The surface this nanobody covers is mostly helical, with tyrosines set among charged and polar side chains. It belongs to ribonuclease H from Megavirus chilense. All structures and binding outcomes here are computed, not measured.

Target: MYKKTRKIDIENVIVFTDGSCVNNGRKHAVGGIGIHFPDRTLNDISRIFTKGCCTNQRTELYAILYAIKYVHSEIGLQNCILNIFTDSQYSINCITKWVPAWIKNNWRTKNNTAVANREFIEPIYRYYNKYNINFTHVDAHTGRDDYDSIANAKADYLATKATKKAISEKKIRMK

Starting nanobody: QVQLQESGGGLVQPGGSLRLSCAASGTIDSDGGTGWYRQAPGKERELVASILDGDFTFYAESVEGRFTISRDNVKNTLYLQMNSLKPEDTAMYYCRDVYYNSWGQGTQVTVSS

Computed backbone of the complex, before any changes:
């Protein structure tokens, strides 16, 4: 073992992601994403959702994809283990359970319809399959003061902050 | 490995503009990000802007709306357009390739009346 041994450990990056959407499923739905790094590995992110139709599921998925790309751009996913915490069991199931079957079925459901949200799910899965990325479910809106609850609440705050900004900007444009 | 060379720094008045360039030897179209960082005297080096292949961009809050990162894949050159410059933007600016963990030598930007 030499002085240039490096820390021996690959960097563990912990990130909490959350999506927010108002008027879910409607024409005028707006939303945002929140991305929180409790260990301050990277700066937190609060951004308006602008990737097409806004739904709760899409903002949750996009928050995850954005976080992955952000870490890849700044750290390189080959240089870390990325630990993603989300309250979206739907997103976790998509990536960790359902994609292999969707790939075998050419991205169509059992009812022969196109898999919804493929444009977010597929790139997340490509990163997940290629790099060391872990998903952990956390409960939403617990009010507890443990580490996971506090960090998830911060991600939620960032997402709702962006949604509120989107609402304000939409009212201005409507004038 | 990639070698990076910054240019375009200088002295400018508040409200002015500068365009930084980073020429790379070889391809900077890597499986990682490329970007601009800065270090002001007595401060730690910080992210200014980065771009991931396919136009996925990130900006520090302090520069968003004023700075624009872009890349010309034909010229193998990364750019930072800096508008509405402020004295607090004064720093040494570095180009970085995350895949190779390579840094340029830096170019000084000074914003002073």
């Amino acid at each position: 073992m030499y002085k240039k041994t490096r820390k021996i450990d690959i960097e563990n990056v912990i990130v909490f992601t959350d999506g927010s959407c108002v008027n879910n499923g409607r024409k005028h739905a707006v939303g945002g994403i929140g991305i929180h790094f409790p260990d301050r590995t990277l700066n937190d992110i609060s951004r308006i959702f602008t990737k097409g139709c806004c739904t709760n599921q899409r903002t949750e998925l996009y928050a995850i994809l954005y976080a992955i790309k952000y870490v890849h751009s700044e750290i390189g996913l080959q240089n870390c283990i990325l630990n993603i915490f989300t309250d979206s069991q739907y997103s976790i199931n998509c990536i960790t359970k359902w994609v292999p079957a969707w790939i075998k079925n050419n991205w169509r459901t059992k009812n022969n319809t196109a898999v919804a949200n493929r444009e977010f799910i597929e790139p997340i899965y490509r990163y997940y399959n290629k790099y060391n990325i872990n998903f952990t479910h956390v409960d939403a809106h617990t009010g507890r003061d443990d580490y996971d609850s506090i960090a998830n609440a911060k991600a939620d705050y960032l997402a709702t902050k962006a949604t509120k900004k989107a609402i304000s900007e939409k009212k201005i444009r409507m004038k | 490995q990639v070698q990076l060379q910054e240019s375009g720094g200088g002295l400018v008045q508040p409200g002015g503009s500068l365009r930084l360039s980073c020429a790379a030897s070889g391809t900077i179209d890597s499986d990682g990000g490329t970007g601009w960082y800065r270090q002001a005297p007595g401060k730690e080096r910080e992210l200014v802007a980065s771009i991931l292949d396919g136009d996925f961009t990130f900006y520090a809050e302090s520069v968003e709306g004023r700075f624009t990162i872009s890349r010309d894949n034909v010229k193998n050159t990364l750019y930072l357009q800096m508008n509405s410059l402020k004295p607090e933007d004064t720093a040494m600016y570095y180009c970085r390739d995350v895949y190779y963990n390579s840094w340029g030598q830096g170019t000084q930007v000074t914003v002073s009346s």

Residues are numbered sequentially along each chain, not by an antibody scheme. Every substitution is in the binder, and each mutant is compared with the working design, the best so far.

Q: G32 in CDR1 grazes target H72. What does G32E do?

A: The mutant is a far poorer predicted binder and is dropped. It has no reliable pose, so contacts cannot explain the loss.

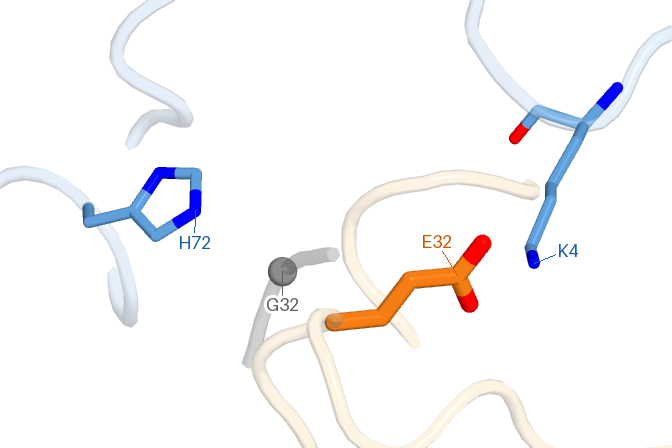
G32E near target K4 and H72, with the old side chain gray, the new one orange and target residues blue. Here and below, any dashes link polar atoms that lie close in one sampled model; some don't hold up in repeat predictions, and the text doesn't count them.

Q: F56 in CDR2 rests against target Y66 and K69. How does F56D fare?

A: The modelled interface improves greatly, and this becomes the working design. In a shifted pose, D56 forms a salt bridge with target K69 and a hydrogen bond to Y127, while binder D53 gains a hydrogen bond to target H72. Pairing with the lysine's charge probably outweighs covering it with a ring.

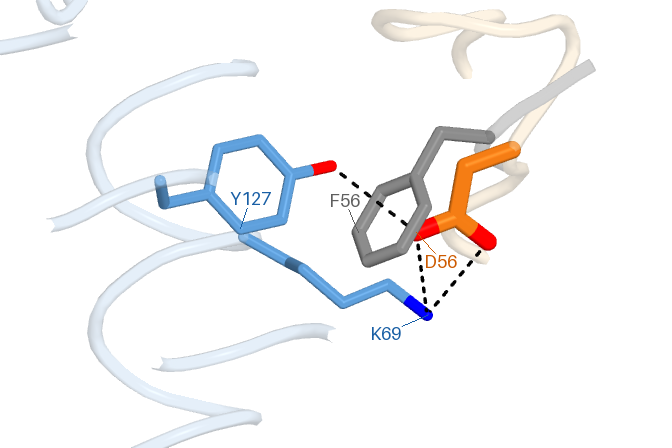
F56D with target K69 and Y127, the old binder laid onto the new pose.

Q: G33 in CDR1 only brushes target H72. What follows from G33P?

A: It is expected to enhance affinity and is kept. P33 sits against target H72, and binder Y99 now meets target Q78. Proline may also help by stiffening the loop.

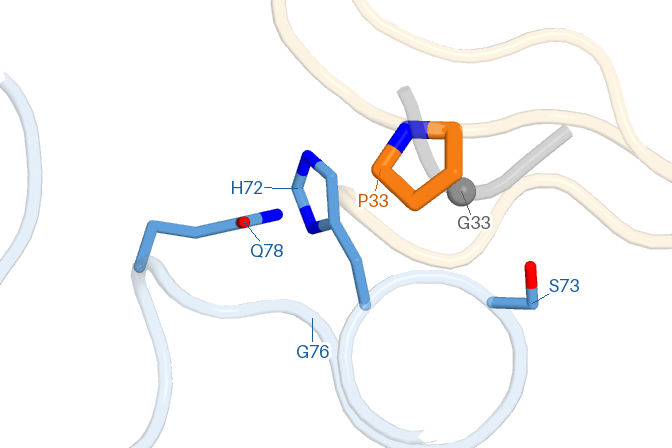
G33P with target H72, S73, G76 and Q78.

Q: Y99 in CDR3 lies against target Q78. What happens with Y99K?

A: This mutant is expected to be a stronger binder and is carried forward. K99 still contacts Q78, and binder V98 reaches target G76, though P33 loses its packing with target H72. A flexible, polar side chain may suit the glutamine better.

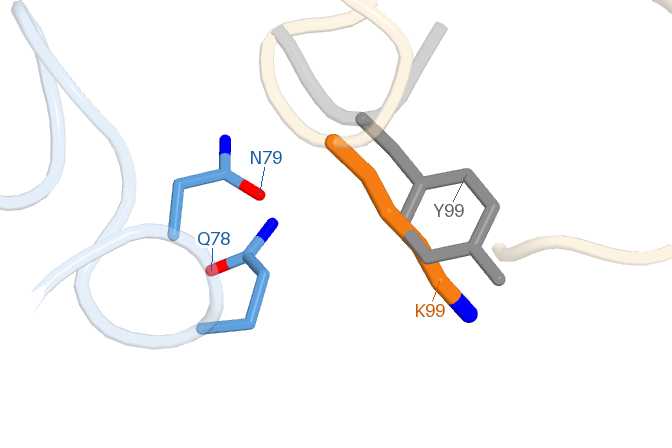
Y99K beside target Q78 and N79.

Q: The backbone of T57 in CDR2 hydrogen-bonds to target K69. What about T57Y?

A: The modelled interface deteriorates sharply, so T57 stays. The pose shifts, the backbone bonds to target R47 and Y66 instead, and contacts with target H72 and S73 are lost. Compact, branched threonine may support the earlier alignment.

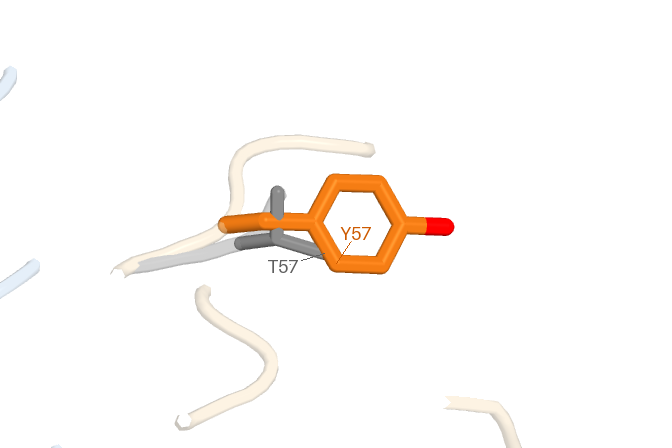
T57Y, with the old binder laid onto the new pose.

Q: Y100 in CDR3 just reaches target I8. What is the effect of Y100K?

A: Predicted affinity is essentially unchanged, and the substitution is not kept. K100 makes no lasting target contact, suggesting a peripheral position.

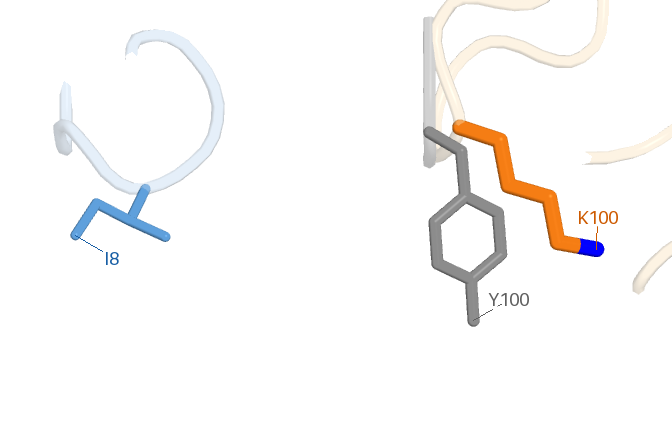
Y100K near target I8.

Q: D53 in CDR2 hydrogen-bonds to target H72 and Y131, touches Y127 and forms a salt bridge with K130. How does D53I compare?

A: It is expected to reduce affinity and is set aside. Isoleucine leans on target K130 and Y131 but cannot make those polar bonds, which likely explains the cost.

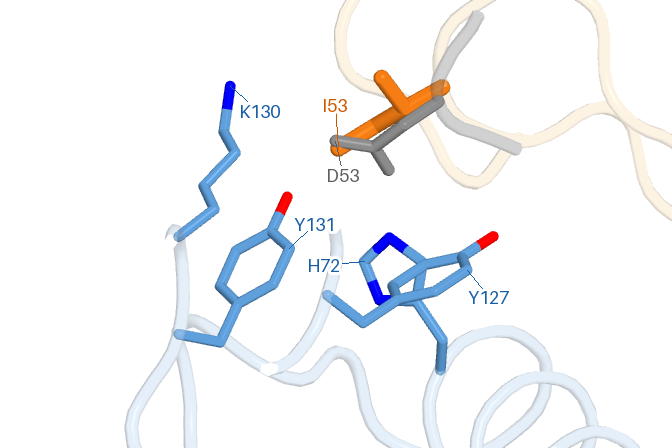
D53I among target H72, Y127, K130 and Y131.

Q: K99 contacts target Q78. What does K99I change?

A: The result is a poorer predicted binder, so lysine remains. I99 scarcely reaches Q78, perhaps being too short or too nonpolar for this spot.

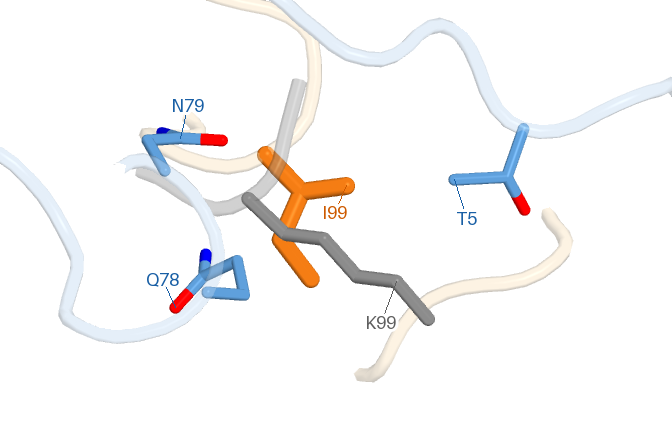
K99I with target T5, Q78 and N79.

Q: D53 bonds to target H72, K130 and Y131. What happens with D53E?

A: The modelled interface is about as good, and aspartate is retained. Glutamate preserves both hydrogen bonds and the salt bridge, suggesting that the carboxylate matters more than its exact reach.

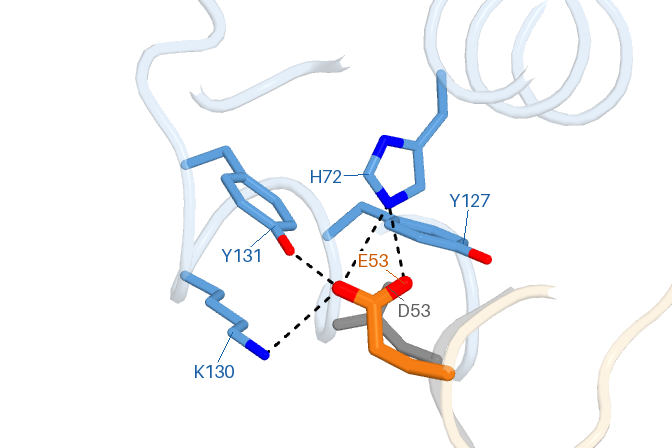
D53E among target H72, Y127, K130 and Y131.

Q: S50 in CDR2 touches target S73 and hydrogen-bonds to it. How does S50Y fare?

A: The mutant is expected to be a much weaker binder and is discarded. No dependable pose emerges; tyrosine may be too large for the space serine occupies.

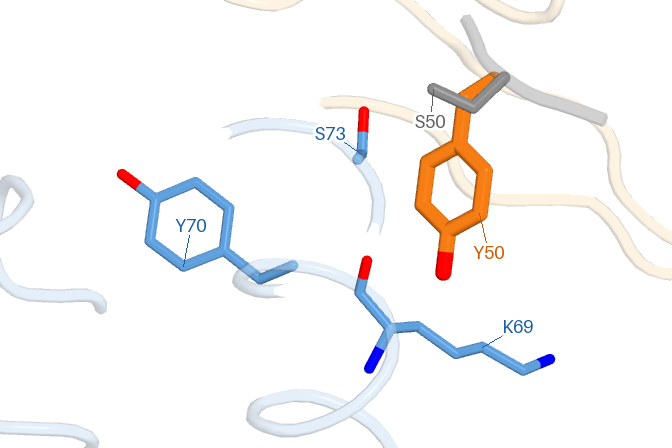
S50Y with target K69, Y70 and S73.

Q: L52 in CDR2 nestles against target K69 and H72. What follows from L52S?

A: It is expected to reduce affinity greatly, so leucine stays. S52 hydrogen-bonds to target Y127, but leucine's packing is gone, and binder D53 loses contacts with target H72 and Y127. One new bond apparently cannot replace that nonpolar bulk.

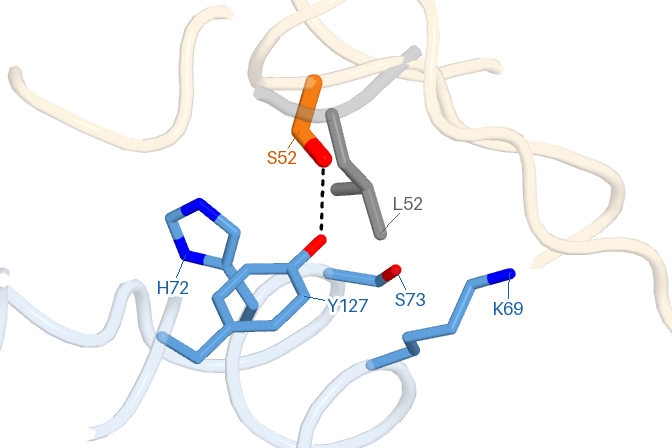
L52S with target K69, H72, S73 and Y127.

Q: R96 in CDR3 hydrogen-bonds to the backbone of target E74. What does R96H do?

A: The modelled interface deteriorates badly, leaving the working design unchanged. Histidine finds no stable partner, probably because it lacks arginine's reach.

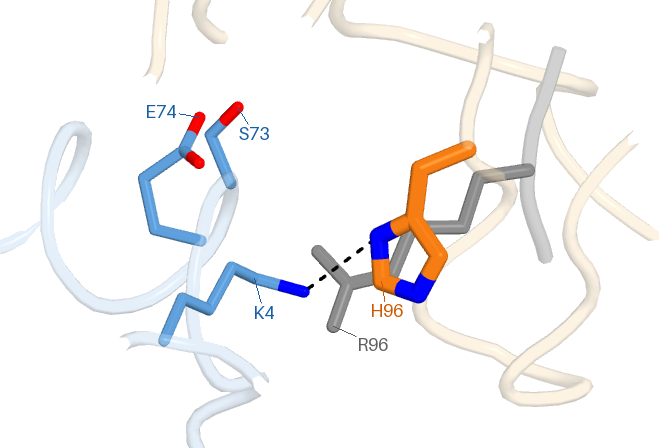
R96H with target K4, S73 and E74.

Q: F58 in CDR2 lies across target Y66, K69 and Y70. What about F58L?

A: This is a much poorer predicted binder and is dropped. The pose moves, leaving L58 against target I45 and Y70 and costing contacts with target H72 and S73. Leucine may be unable to replace the ring's flat face.

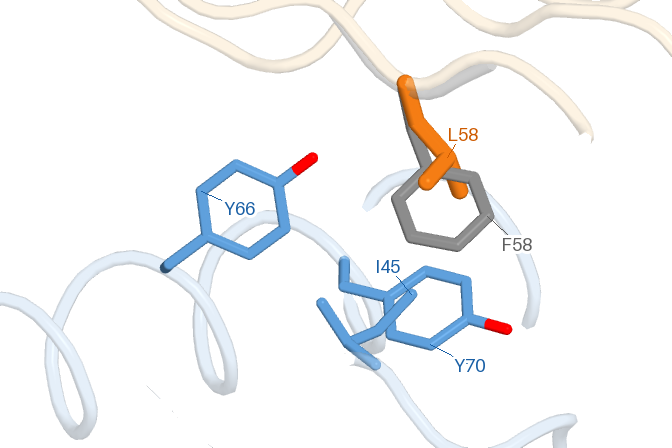
F58L with target I45, Y66 and Y70, the old binder laid onto the new pose.

Q: At that same contact with target Y66, K69 and Y70, how does F58Y compare?

A: It is expected to be a far weaker binder, so F58 remains. Y58 also ends up against target I45 and Y70 in a shifted pose. A ring alone seems insufficient, and the added hydroxyl may not fit.

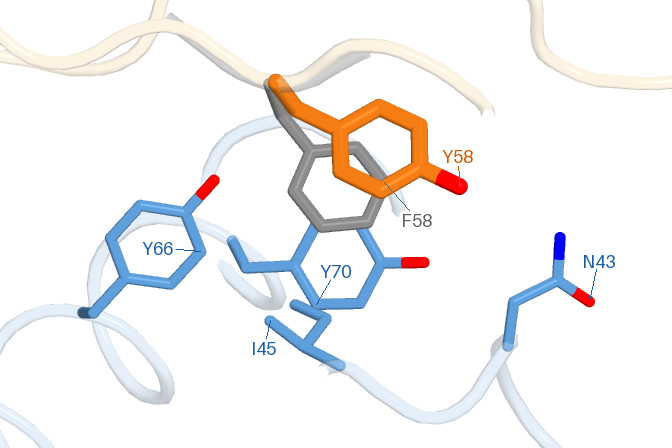
F58Y with target N43, I45, Y66 and Y70, the old binder laid onto the new pose.

Q: D56 pairs with target K69 and hydrogen-bonds to Y127. What happens when D56F restores the starting residue?

A: The reversal is expected to reduce affinity sharply and is rejected. No reliable pose is found, consistent with aspartate's polar bonds anchoring the working design.

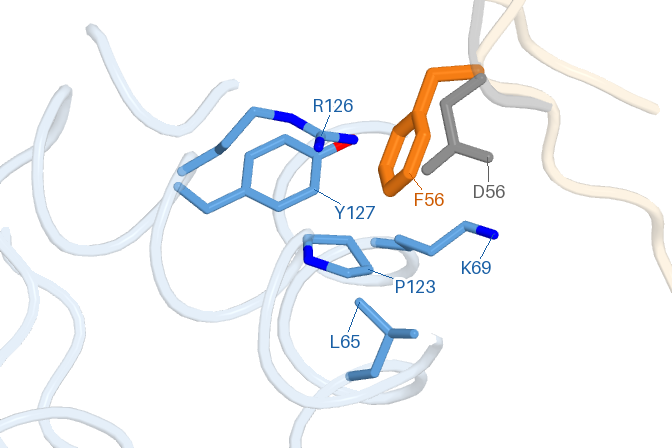
D56F laid onto the earlier design's pose, with target L65, K69, P123, R126 and Y127.

Q: K99 rests on target Q78. What is the effect of K99L?

A: The modelled interface deteriorates, and K99 stays. Leucine still contacts Q78, so contacts do not explain the loss. With tyrosine and isoleucine also trailing lysine, its charge may matter.

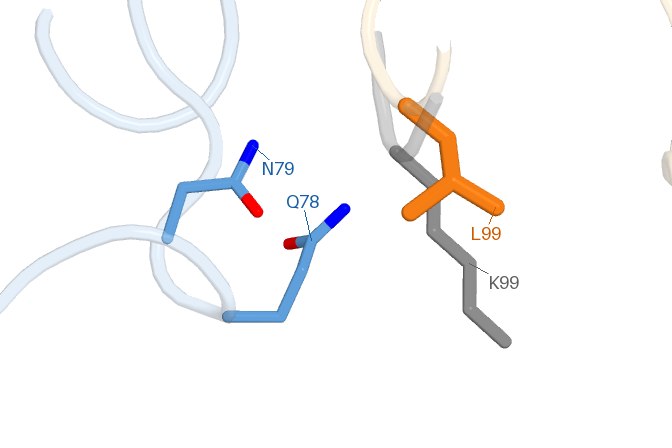
K99L beside target Q78 and N79.

Q: T57 bonds through its backbone to target K69. How does T57R fare?

A: It gives a far poorer predicted binder and is not kept. As with tyrosine, the pose shifts and the backbone bonds to target R47 and Y66. Such different side chains acting alike point to excess size or the loss of threonine's shape.

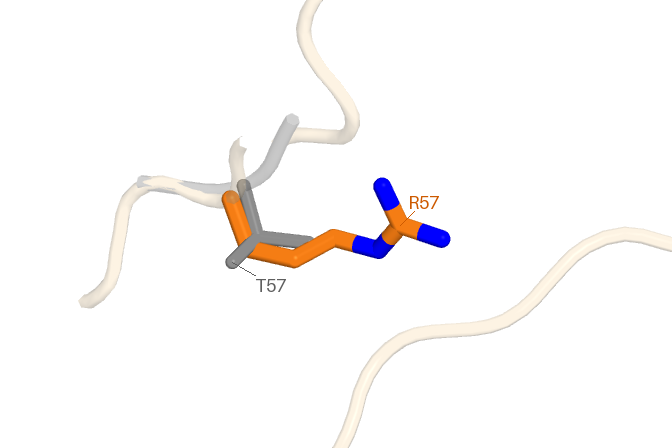
T57R, with the old binder laid onto the new pose.

The best design overall carries F56D, G33P and Y99K. It is expected to be a much stronger binder than the start, and its interface is modelled with confidence.

Final nanobody: QVQLQESGGGLVQPGGSLRLSCAASGTIDSDGPTGWYRQAPGKERELVASILDGDDTFYAESVEGRFTISRDNVKNTLYLQMNSLKPEDTAMYYCRDVKYNSWGQGTQVTVSS

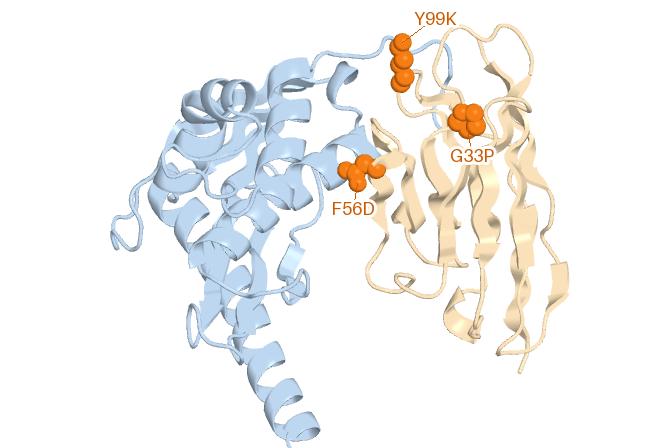
The final complex, with the target pale blue, the binder pale orange and side chains that differ from the start as orange spheres.

For this target, the predictions favor an interface built mainly on CDR2. They prefer aspartate at binder position 56, facing target K69 and Y127, and either acidic residue at 53, facing target H72, K130 and Y131. Alongside these, binder L52 and F58 supply nonpolar packing on the target helix, while positions 50 and 57 suit compact serine and threonine.

Elsewhere on the binder, the predictions favor proline at 33, arginine at 96 to reach the backbone of target E74, and lysine at 99 beside target Q78. Framework E64 adds salt bridges with target R47 and K51, though its contribution is untested. The predictions argue against glutamate at 32, bulky residues at 50 or 57, shorter ones at 52 or 96, hydrophobic ones at 53, 56 or 99, and even close substitutes for F58.